The target is a bacterial Activator of Hsp90 ATPase homolog 1-like protein.

Target sequence: MTQEINKTVTISSPVSRVWEVLTNPELIKRWMLDTEINVTTDWQIGSSIIFKGSLEWTDFENKGTILQFEPEKIFQYNYWSTLSGLSDIPGNYIIVGFVLRPIAKQTALTLTLSNITDEITYKHLDFYWTVTLDVFKKLCES

Starting nanobody, numbered sequentially rather than by an antibody scheme: DVQLQASGGGSVQAGGSLRLSCVASQNISIFSVLGWYRQVPGSQRERVALIILGVIQYAGSVEGRFTISRDNAKNSIYLQMNNLKPEDSAVYYCRARNFGDYWGQGTQVTVSS

In silico complex, binder last:
Amino acid sequence: MTQEINKTVTISSPVSRVWEVLTNPELIKRWMLDTEINVTTDWQIGSSIIFKGSLEWTDFENKGTILQFEPEKIFQYNYWSTLSGLSDIPGNYIIVGFVLRPIAKQTALTLTLSNITDEITYKHLDFYWTVTLDVFKKLCES
Amino acid sequence: DVQLQASGGGSVQAGGSLRLSCVASQNISIFSVLGWYRQVPGSQRERVALIILGVIQYAGSVEGRFTISRDNAKNSIYLQMNNLKPEDSAVYYCRARNFGDYWGQGTQVTVSS
Repeated sequence: MTQEINKTVTISSPVSRVWEVLTNPELIKRWMLDTEINVTTDWQIGSSIIFKGSLEWTDFENKGTILQFEPEKIFQYNYWSTLSGLSDIPGNYIIVGFVLRPIAKQTALTLTLSNITDEITYKHLDFYWTVTLDVFKKLCES
Repeated sequence: DVQLQASGGGSVQAGGSLRLSCVASQNISIFSVLGWYRQVPGSQRERVALIILGVIQYAGSVEGRFTISRDNAKNSIYLQMNNLKPEDSAVYYCRARNFGDYWGQGTQVTVSS
């Protein structure tokens, strides 16, 4: 049985700025984790997307495939993490989706995570994304 | 602002046990790095037991003897230290980090032979 996370934040910034912060690797380094993250992808549906980083004792890699990519509207990918403790098989890939909706001069960003198969991972991602979306929002609004 | 209060240190004989506690002023689940470091005078602070992005890892010198745990309801992390050795003597610091970097004041552990 899998669990889902769904979070929406309203960002006082136009959708073009929010999209830039979401998809520009140099800006991703500033919000995704408080260590340097290297992002490698062609930004196309079906291409790989790989996030690599290092935090204390831990080097990690999140790798997967871009599932949806519509500029300023939808960015969705799946991934498997070296931190997961799960086998690298398709059934263990988590799906991450960002949907942007402009609201006047603001943007509503909805984050969805699905295919989360264990409670420990669910609780970690739920708390991680609560904090990370706040950092993301502040960066967009700066 | 996050405040961390460490406690539970003391003096024990080699082979003994101690349990360290660290209470945070905020929800500990928001931190990307959470755990325990130690420092002997004249040396750099070294990593002991950490929860990194939800994954528990130990320094090799303490693995099998020390156990880190957390209680989210009490905003607390713990370090159970078993089979203590004189080389475990140090000031132990708890740490919480996620874009901010917060340290407890330290608690002295002294292990005599």

All structures and binding effects described here are computed, not measured.

## Design 1: CDR2

Leu50→Tyr, Leu53→Met and Tyr58→Lys are together predicted to weaken binding. In the starting binder, Leu50 rests against target Glu56 and Trp57, while Leu53 sits among the target's hydrophobic Leu33, Leu55, Phe60 and Leu83. The replacements may fit less well, but the variant cannot be placed reliably. The starting design remains the incumbent, the best so far.

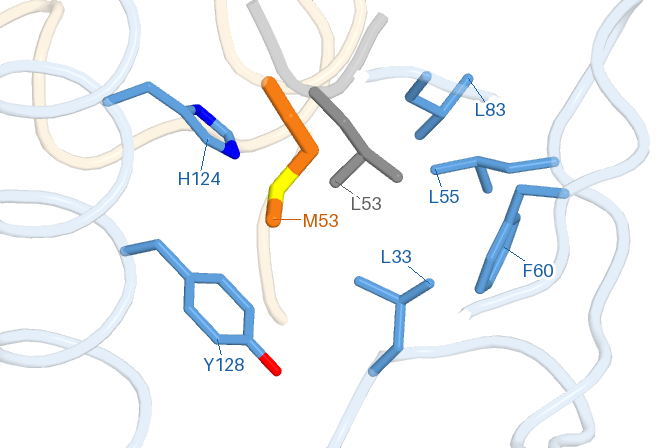
Leu53→Met laid onto the starting pose near target Leu33, Leu55, Phe60 and Leu83, with the old side chain gray, the new one orange and target residues blue. Each close-up shows one of several predicted models, with close polar atoms joined by dashes; only those that persist from model to model count as bonds in the text.

## Design 2: Across the three loops

Combining Ile30→Pro, Leu50→Ile and Arg97→Lys is predicted to diminish binding. The incumbent's Ile30 touches target Val131, and its Arg97 forms salt bridges with target Asp34 and Glu56. Proline could distort CDR1, though without a dependable pose the cause stays open. The substitutions are dropped.

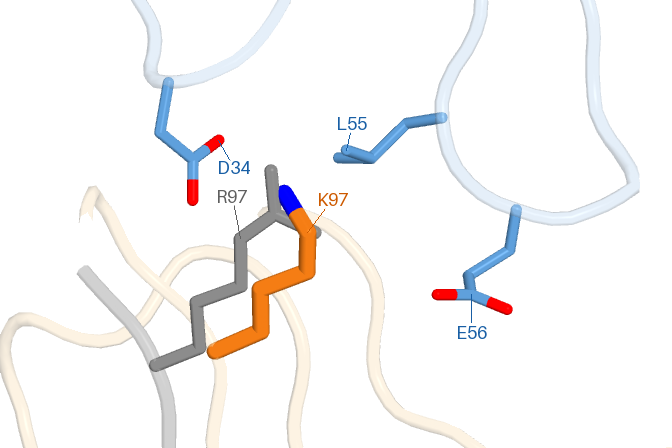
Arg97→Lys beside target Asp34, Leu55 and Glu56.

## Design 3: Polar side chains

Ser29→Asp, Leu53→Gln and Gln57→Lys are predicted to boost binding, making this the new incumbent.

The pose shifts. Binder residue 29 leaves target Phe127 for a salt bridge with Lys123, a natural partner for aspartate. Gln53 keeps only Leu83 from the target's hydrophobic cluster, and Lys57 leans on target Thr58, where glutamine made a hydrogen bond. Binder Ile30 moves to target Phe127, and binder Gly54 gains a backbone hydrogen bond with Leu83. The gain may belong to the whole rearrangement.

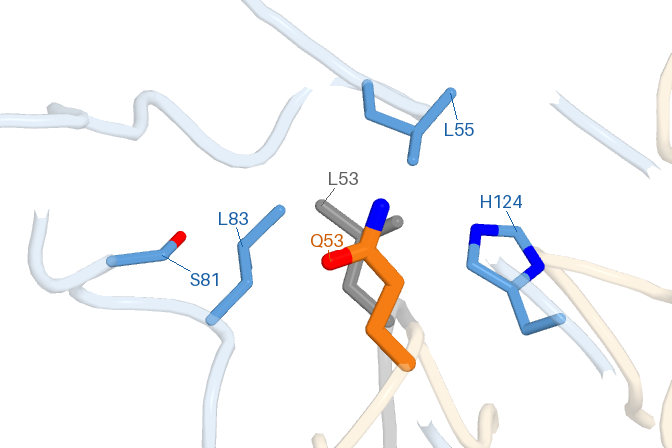
Leu53→Gln near target Leu55, Leu83 and His124, with the old binder laid onto the new pose.

## Design 4: Positions 32 and 97

Predicted binding strengthens with Ser32→Asp and Arg97→Lys, and both are carried forward. Where serine simply touched target His124, Asp32 hydrogen-bonds to it and also meets target Leu55. Binder Asp29 picks up target Ile120. Lys97 gives up arginine's salt bridge to target Glu56, so Asp32 seems the likelier contributor, although neither substitution is tested alone.

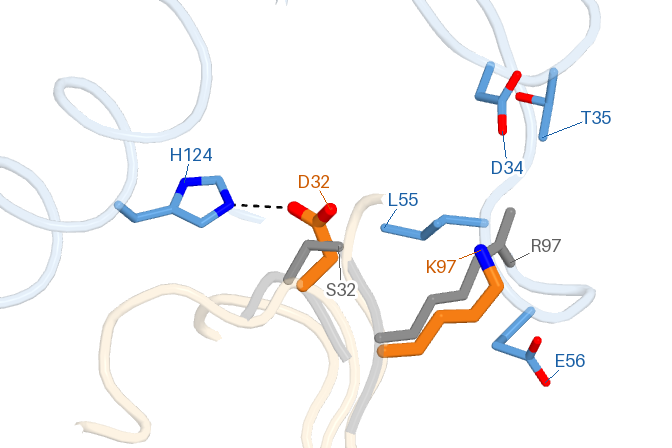
Arg97→Lys and Ser32→Asp with target Asp34, Leu55, Glu56 and His124.

## Design 5: Glycine, isoleucine and leucine

Val33→Gly, Gln53→Ile and Phe99→Leu are predicted to weaken binding sharply, so design 4 stays. Gly33 loses valine's contact with target Glu56, and binder Tyr37 loses its hydrogen bond to that residue. Phe99 spans Phe127, Tyr128 and Val131 on a target helix, whereas leucine reaches only Val131. Ile53 keeps glutamine's partners, which points toward the two smaller side chains as the cause.

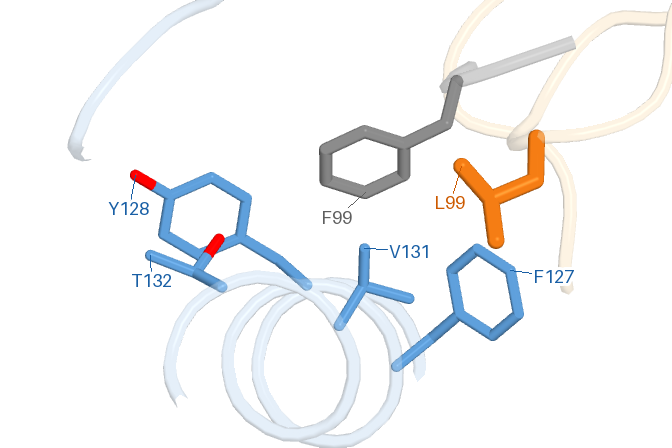
Phe99→Leu against target Phe127, Tyr128 and Val131.

## Design 6: Within CDR1

With Asn27→Arg and Asp32→Gly, binding is predicted to diminish greatly, and the incumbent holds. No trustworthy pose emerges. Binder Asn27 only grazes target Lys123 to begin with, so the more plausible cost is removing the Asp32 side chain that bonds to target His124.

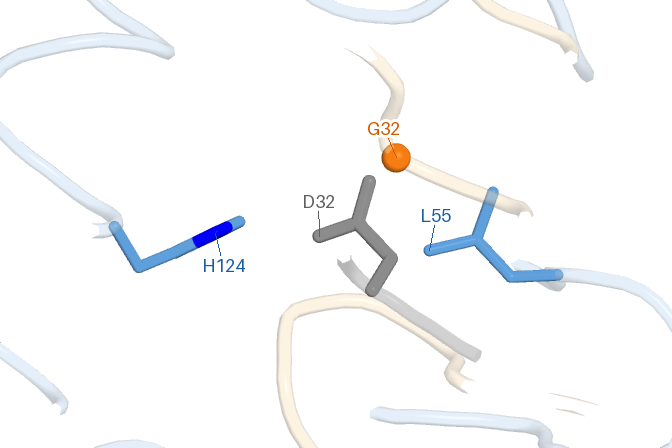
Asp32→Gly beside target Leu55 and His124.

## Design 7: A serine and two leucines

The trio Asn27→Ser, Ile30→Leu and Gly54→Leu is predicted to weaken binding and is set aside. Ser27 has no stable partner, and Leu30 still meets target Phe127. Leu54 keeps the backbone bond to target Leu83 while adding contact with target Ser84 and Ile120. These contacts do not explain the decline.

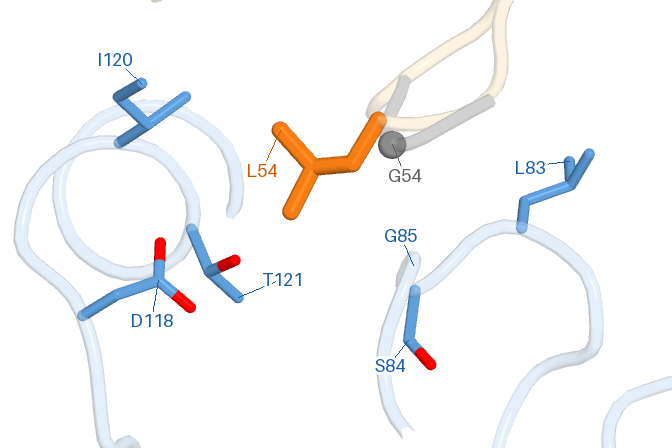
Gly54→Leu near target Leu83, Ser84 and Ile120.

## Design 8: Positions 31, 32 and 54

Phe31→Leu, Asp32→Glu and Gly54→Ala are predicted to diminish binding substantially, leaving design 4 in place. Glu32 still bonds to target His124, and Ala54 still bonds to target Leu83 while also touching Ser84. Binder residue 31 loses a marginal contact with His124, and Asp29 slips off target Ile120. Such modest changes hardly account for so large an effect.

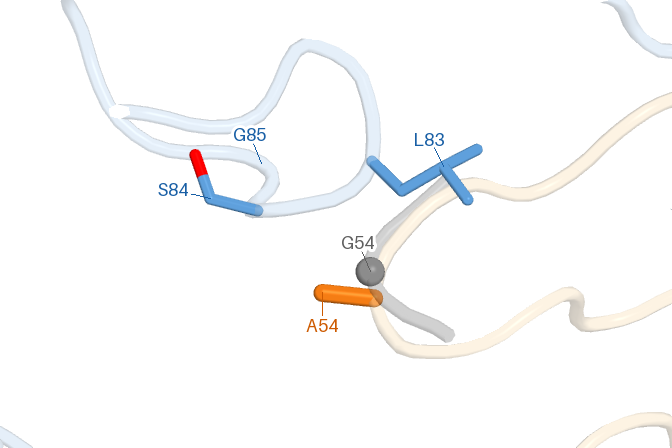
Gly54→Ala beside target Leu83, Ser84 and Gly85.

## Design 9: Exchanging polarity

A large weakening of binding is predicted for Phe31→Asp, Gln53→Met and Val55→Thr, and none is kept. Met53 and Thr55 retain their predecessors' contacts, including target Leu83, and residue 31 still just brushes target His124. Binder Asp29 again loses target Ile120. The contacts reveal little, but Phe31 might support the shape of CDR1 itself.

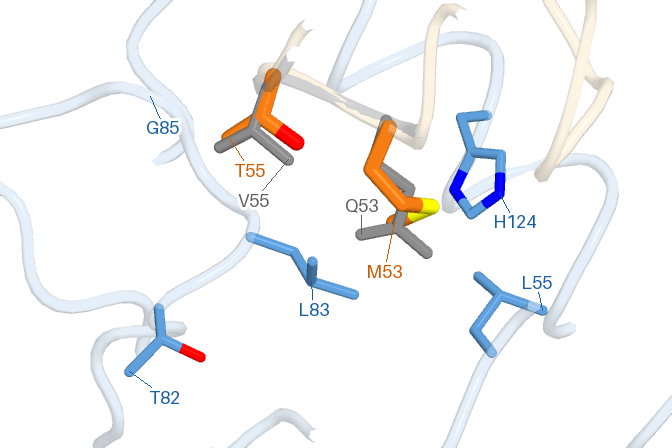
Gln53→Met and Val55→Thr with target Leu55, Leu83 and His124.

## Design 10: CDR3

Pairing Arg95→His with Phe99→Val is predicted to diminish binding steeply, so the incumbent is unchanged. Arg95 forms a salt bridge with target Glu56, which the shorter, mostly neutral histidine scarcely reaches. Val99 keeps target Val131 but loses the aromatic Phe127 and Tyr128, and binder Asp29 loses target Ile120. Both charge pairing and packing probably suffer.

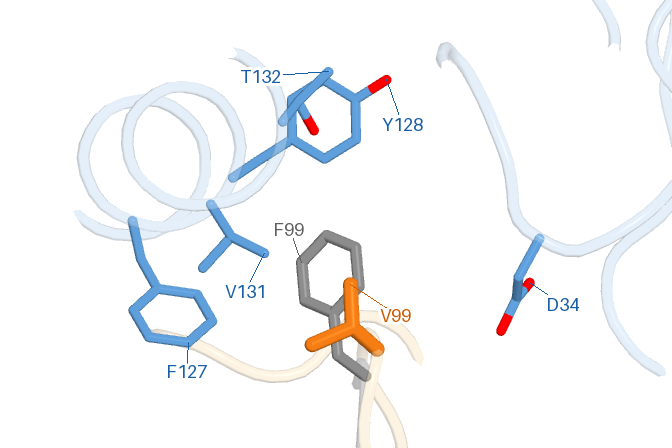
Phe99→Val facing target Phe127, Tyr128 and Val131.

## Design 11: Moving charges

Gln53→Arg and Arg95→Glu are predicted to weaken binding severely, and both are discarded. The variant has no reliable pose, so any explanation is inferred from the incumbent. Glu95 would face target Glu56 with a like charge, while Arg53 would bring a long, charged side chain up against target Leu83 and His124.

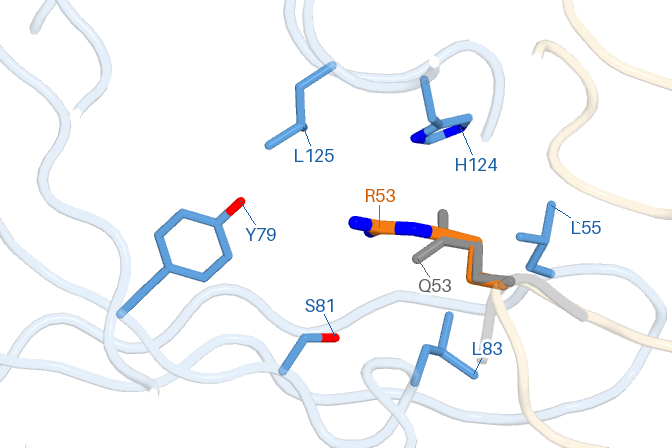
Gln53→Arg laid onto the incumbent's pose near target Leu55, Leu83 and His124.

## Design 12: Positions 29 and 99

For Asp29→Glu with Phe99→Leu, predicted binding diminishes, and design 4 continues. Glu29 preserves the salt bridge to target Lys123 but loses Ile120. Leu99 touches target Asp34 and Val131, yet misses Phe127 and Tyr128. As in design 5, this suggests that leucine cannot cover the helix as an aromatic ring does.

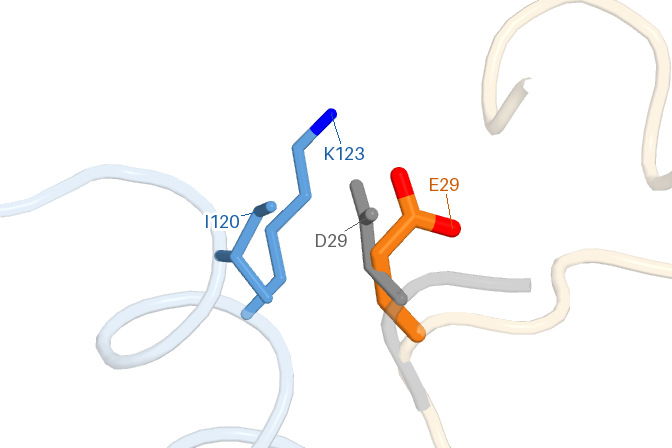
Asp29→Glu beside target Ile120 and Lys123.

## Design 13: Larger CDR1 residues

Asp29→Trp and Val33→Ile are predicted to strengthen binding, and this design becomes the incumbent. Trp29 gives up the salt bridge but lies against target Ile120 and Lys123, and its backbone gains a hydrogen bond to target His124. Its broad ring plausibly suits isoleucine and the hydrocarbon stem of lysine.

Ile33 maintains contact with target Glu56, against which binder Arg47 now also presses. Binder Asn98 loses its contact with target Phe127.

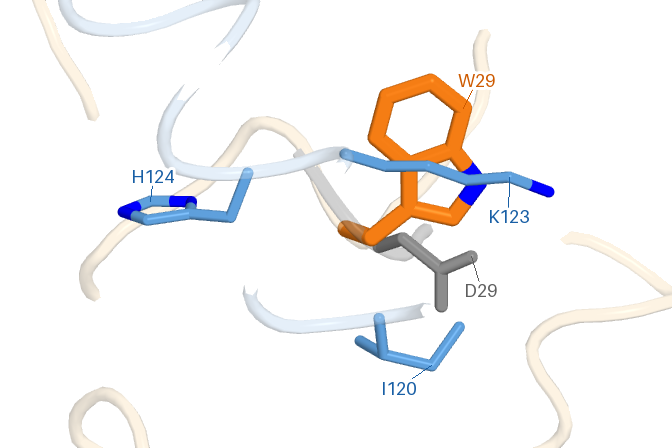
Asp29→Trp with target Ile120, Lys123 and His124.

## Design 14: Positions 29, 30 and 55

Binding is predicted to weaken greatly with Trp29→Leu, Ile30→Ser and Val55→His, so design 13 stays. The substitutions shrink the side chains covering target Ile120, Lys123 and Phe127, and put a polar ring by target Leu83. Lost hydrophobic packing is a reasonable guess, but the new pose is too uncertain to confirm it.

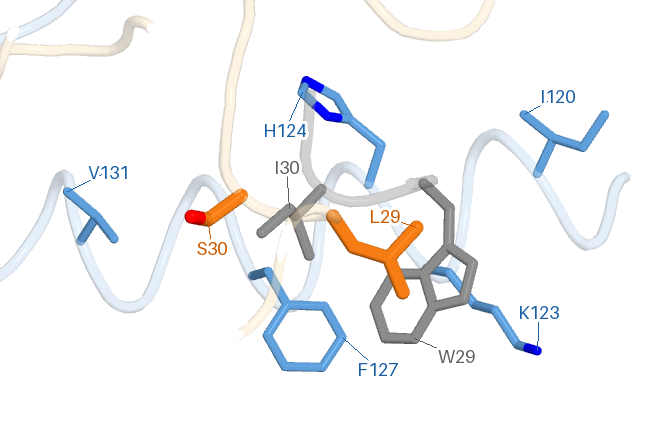
Trp29→Leu and Ile30→Ser near target Ile120, Lys123 and Phe127.

## Design 15: One change per loop

Ile33→Tyr, Lys57→Leu and Phe99→Asn are predicted to diminish binding sharply and are not adopted. This variant also lacks a credible pose. Judging from the incumbent, tyrosine could crowd target Glu56, leucine could alter packing on target Trp57 and Thr58, and asparagine would offer little to target Phe127, Tyr128 and Val131.

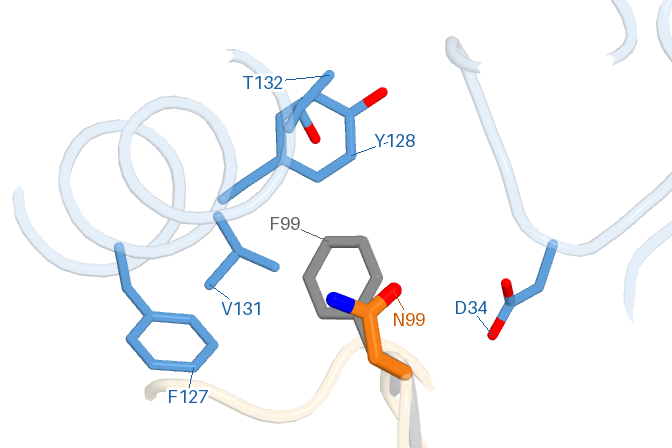
Phe99→Asn laid onto the incumbent's pose beside target Phe127, Tyr128 and Val131.

## Design 16: Relocating rings

Phe31→Ile, Leu50→His and Gly54→Trp are predicted to weaken binding by a wide margin, and the incumbent stands. Trp54 keeps the backbone bond and spreads over target Leu83, Ser84, Gly85 and Ile120. However, His50 trades packing on target Trp57 for a hydrogen bond to Thr58, and Ile31 has no steady partner.

Binder Arg47 also loses packing on target Glu56, and the salt bridge that the incumbent's Lys97 makes with target Asp34 disappears. Those losses may outweigh the added surface.

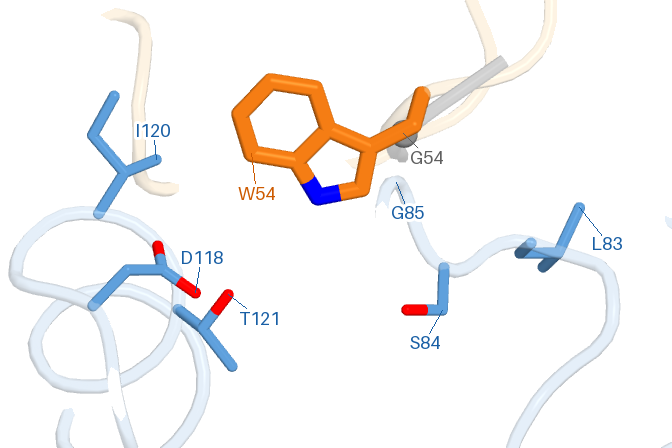
Gly54→Trp among target Leu83, Ser84, Gly85 and Ile120.

## What this target wants

Design 13 is the best overall, predicted to bind far more strongly than the start. It carries Ser29→Trp, Ser32→Asp, Val33→Ile, Leu53→Gln, Gln57→Lys and Arg97→Lys.

Final sequence: DVQLQASGGGSVQAGGSLRLSCVASQNIWIFDILGWYRQVPGSQRERVALIIQGVIKYAGSVEGRFTISRDNAKNSIYLQMNNLKPEDSAVYYCRAKNFGDYWGQGTQVTVSS

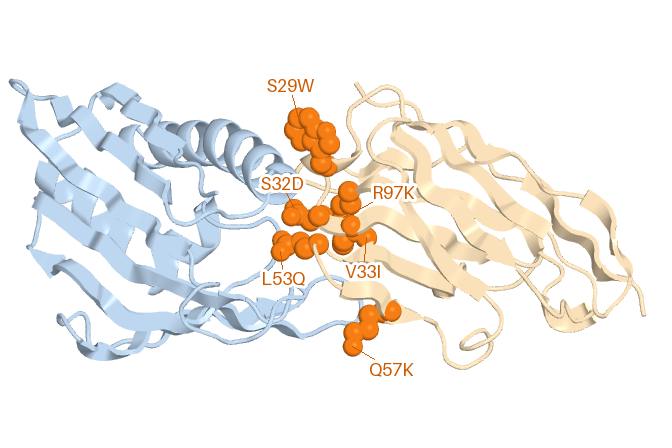
The final complex, with the target pale blue, the binder pale orange and side chains that differ from the start as orange spheres.

Along the target helix, the predictions favor large hydrophobic side chains beside a polar anchor. Binder Trp29 covers Ile120 and Lys123, binder Ile30 meets Phe127, and binder Phe99 spans Phe127, Tyr128 and Val131. Binder Asp32 hydrogen-bonds to His124.

At the target's acidic loop residues, they favor positive partners: binder Arg47 and Arg95 for Glu56, and binder Lys97 for Asp34. Binder Tyr37 adds a hydrogen bond to Glu56, with the aliphatic Ile33 and Leu50 packed alongside, while binder Lys57 lies against target Trp57 and Thr58. Target Leu83 is held by binder Ile52, Gln53 and Val55, plus the backbone of Gly54.

The predictions disfavor shrinking Phe99, removing the positive charge of Arg95, replacing Phe31 or enlarging Gly54, even when extra bulk adds contacts. Each of these binder changes comes bundled with others, so they are patterns to avoid rather than individually established causes.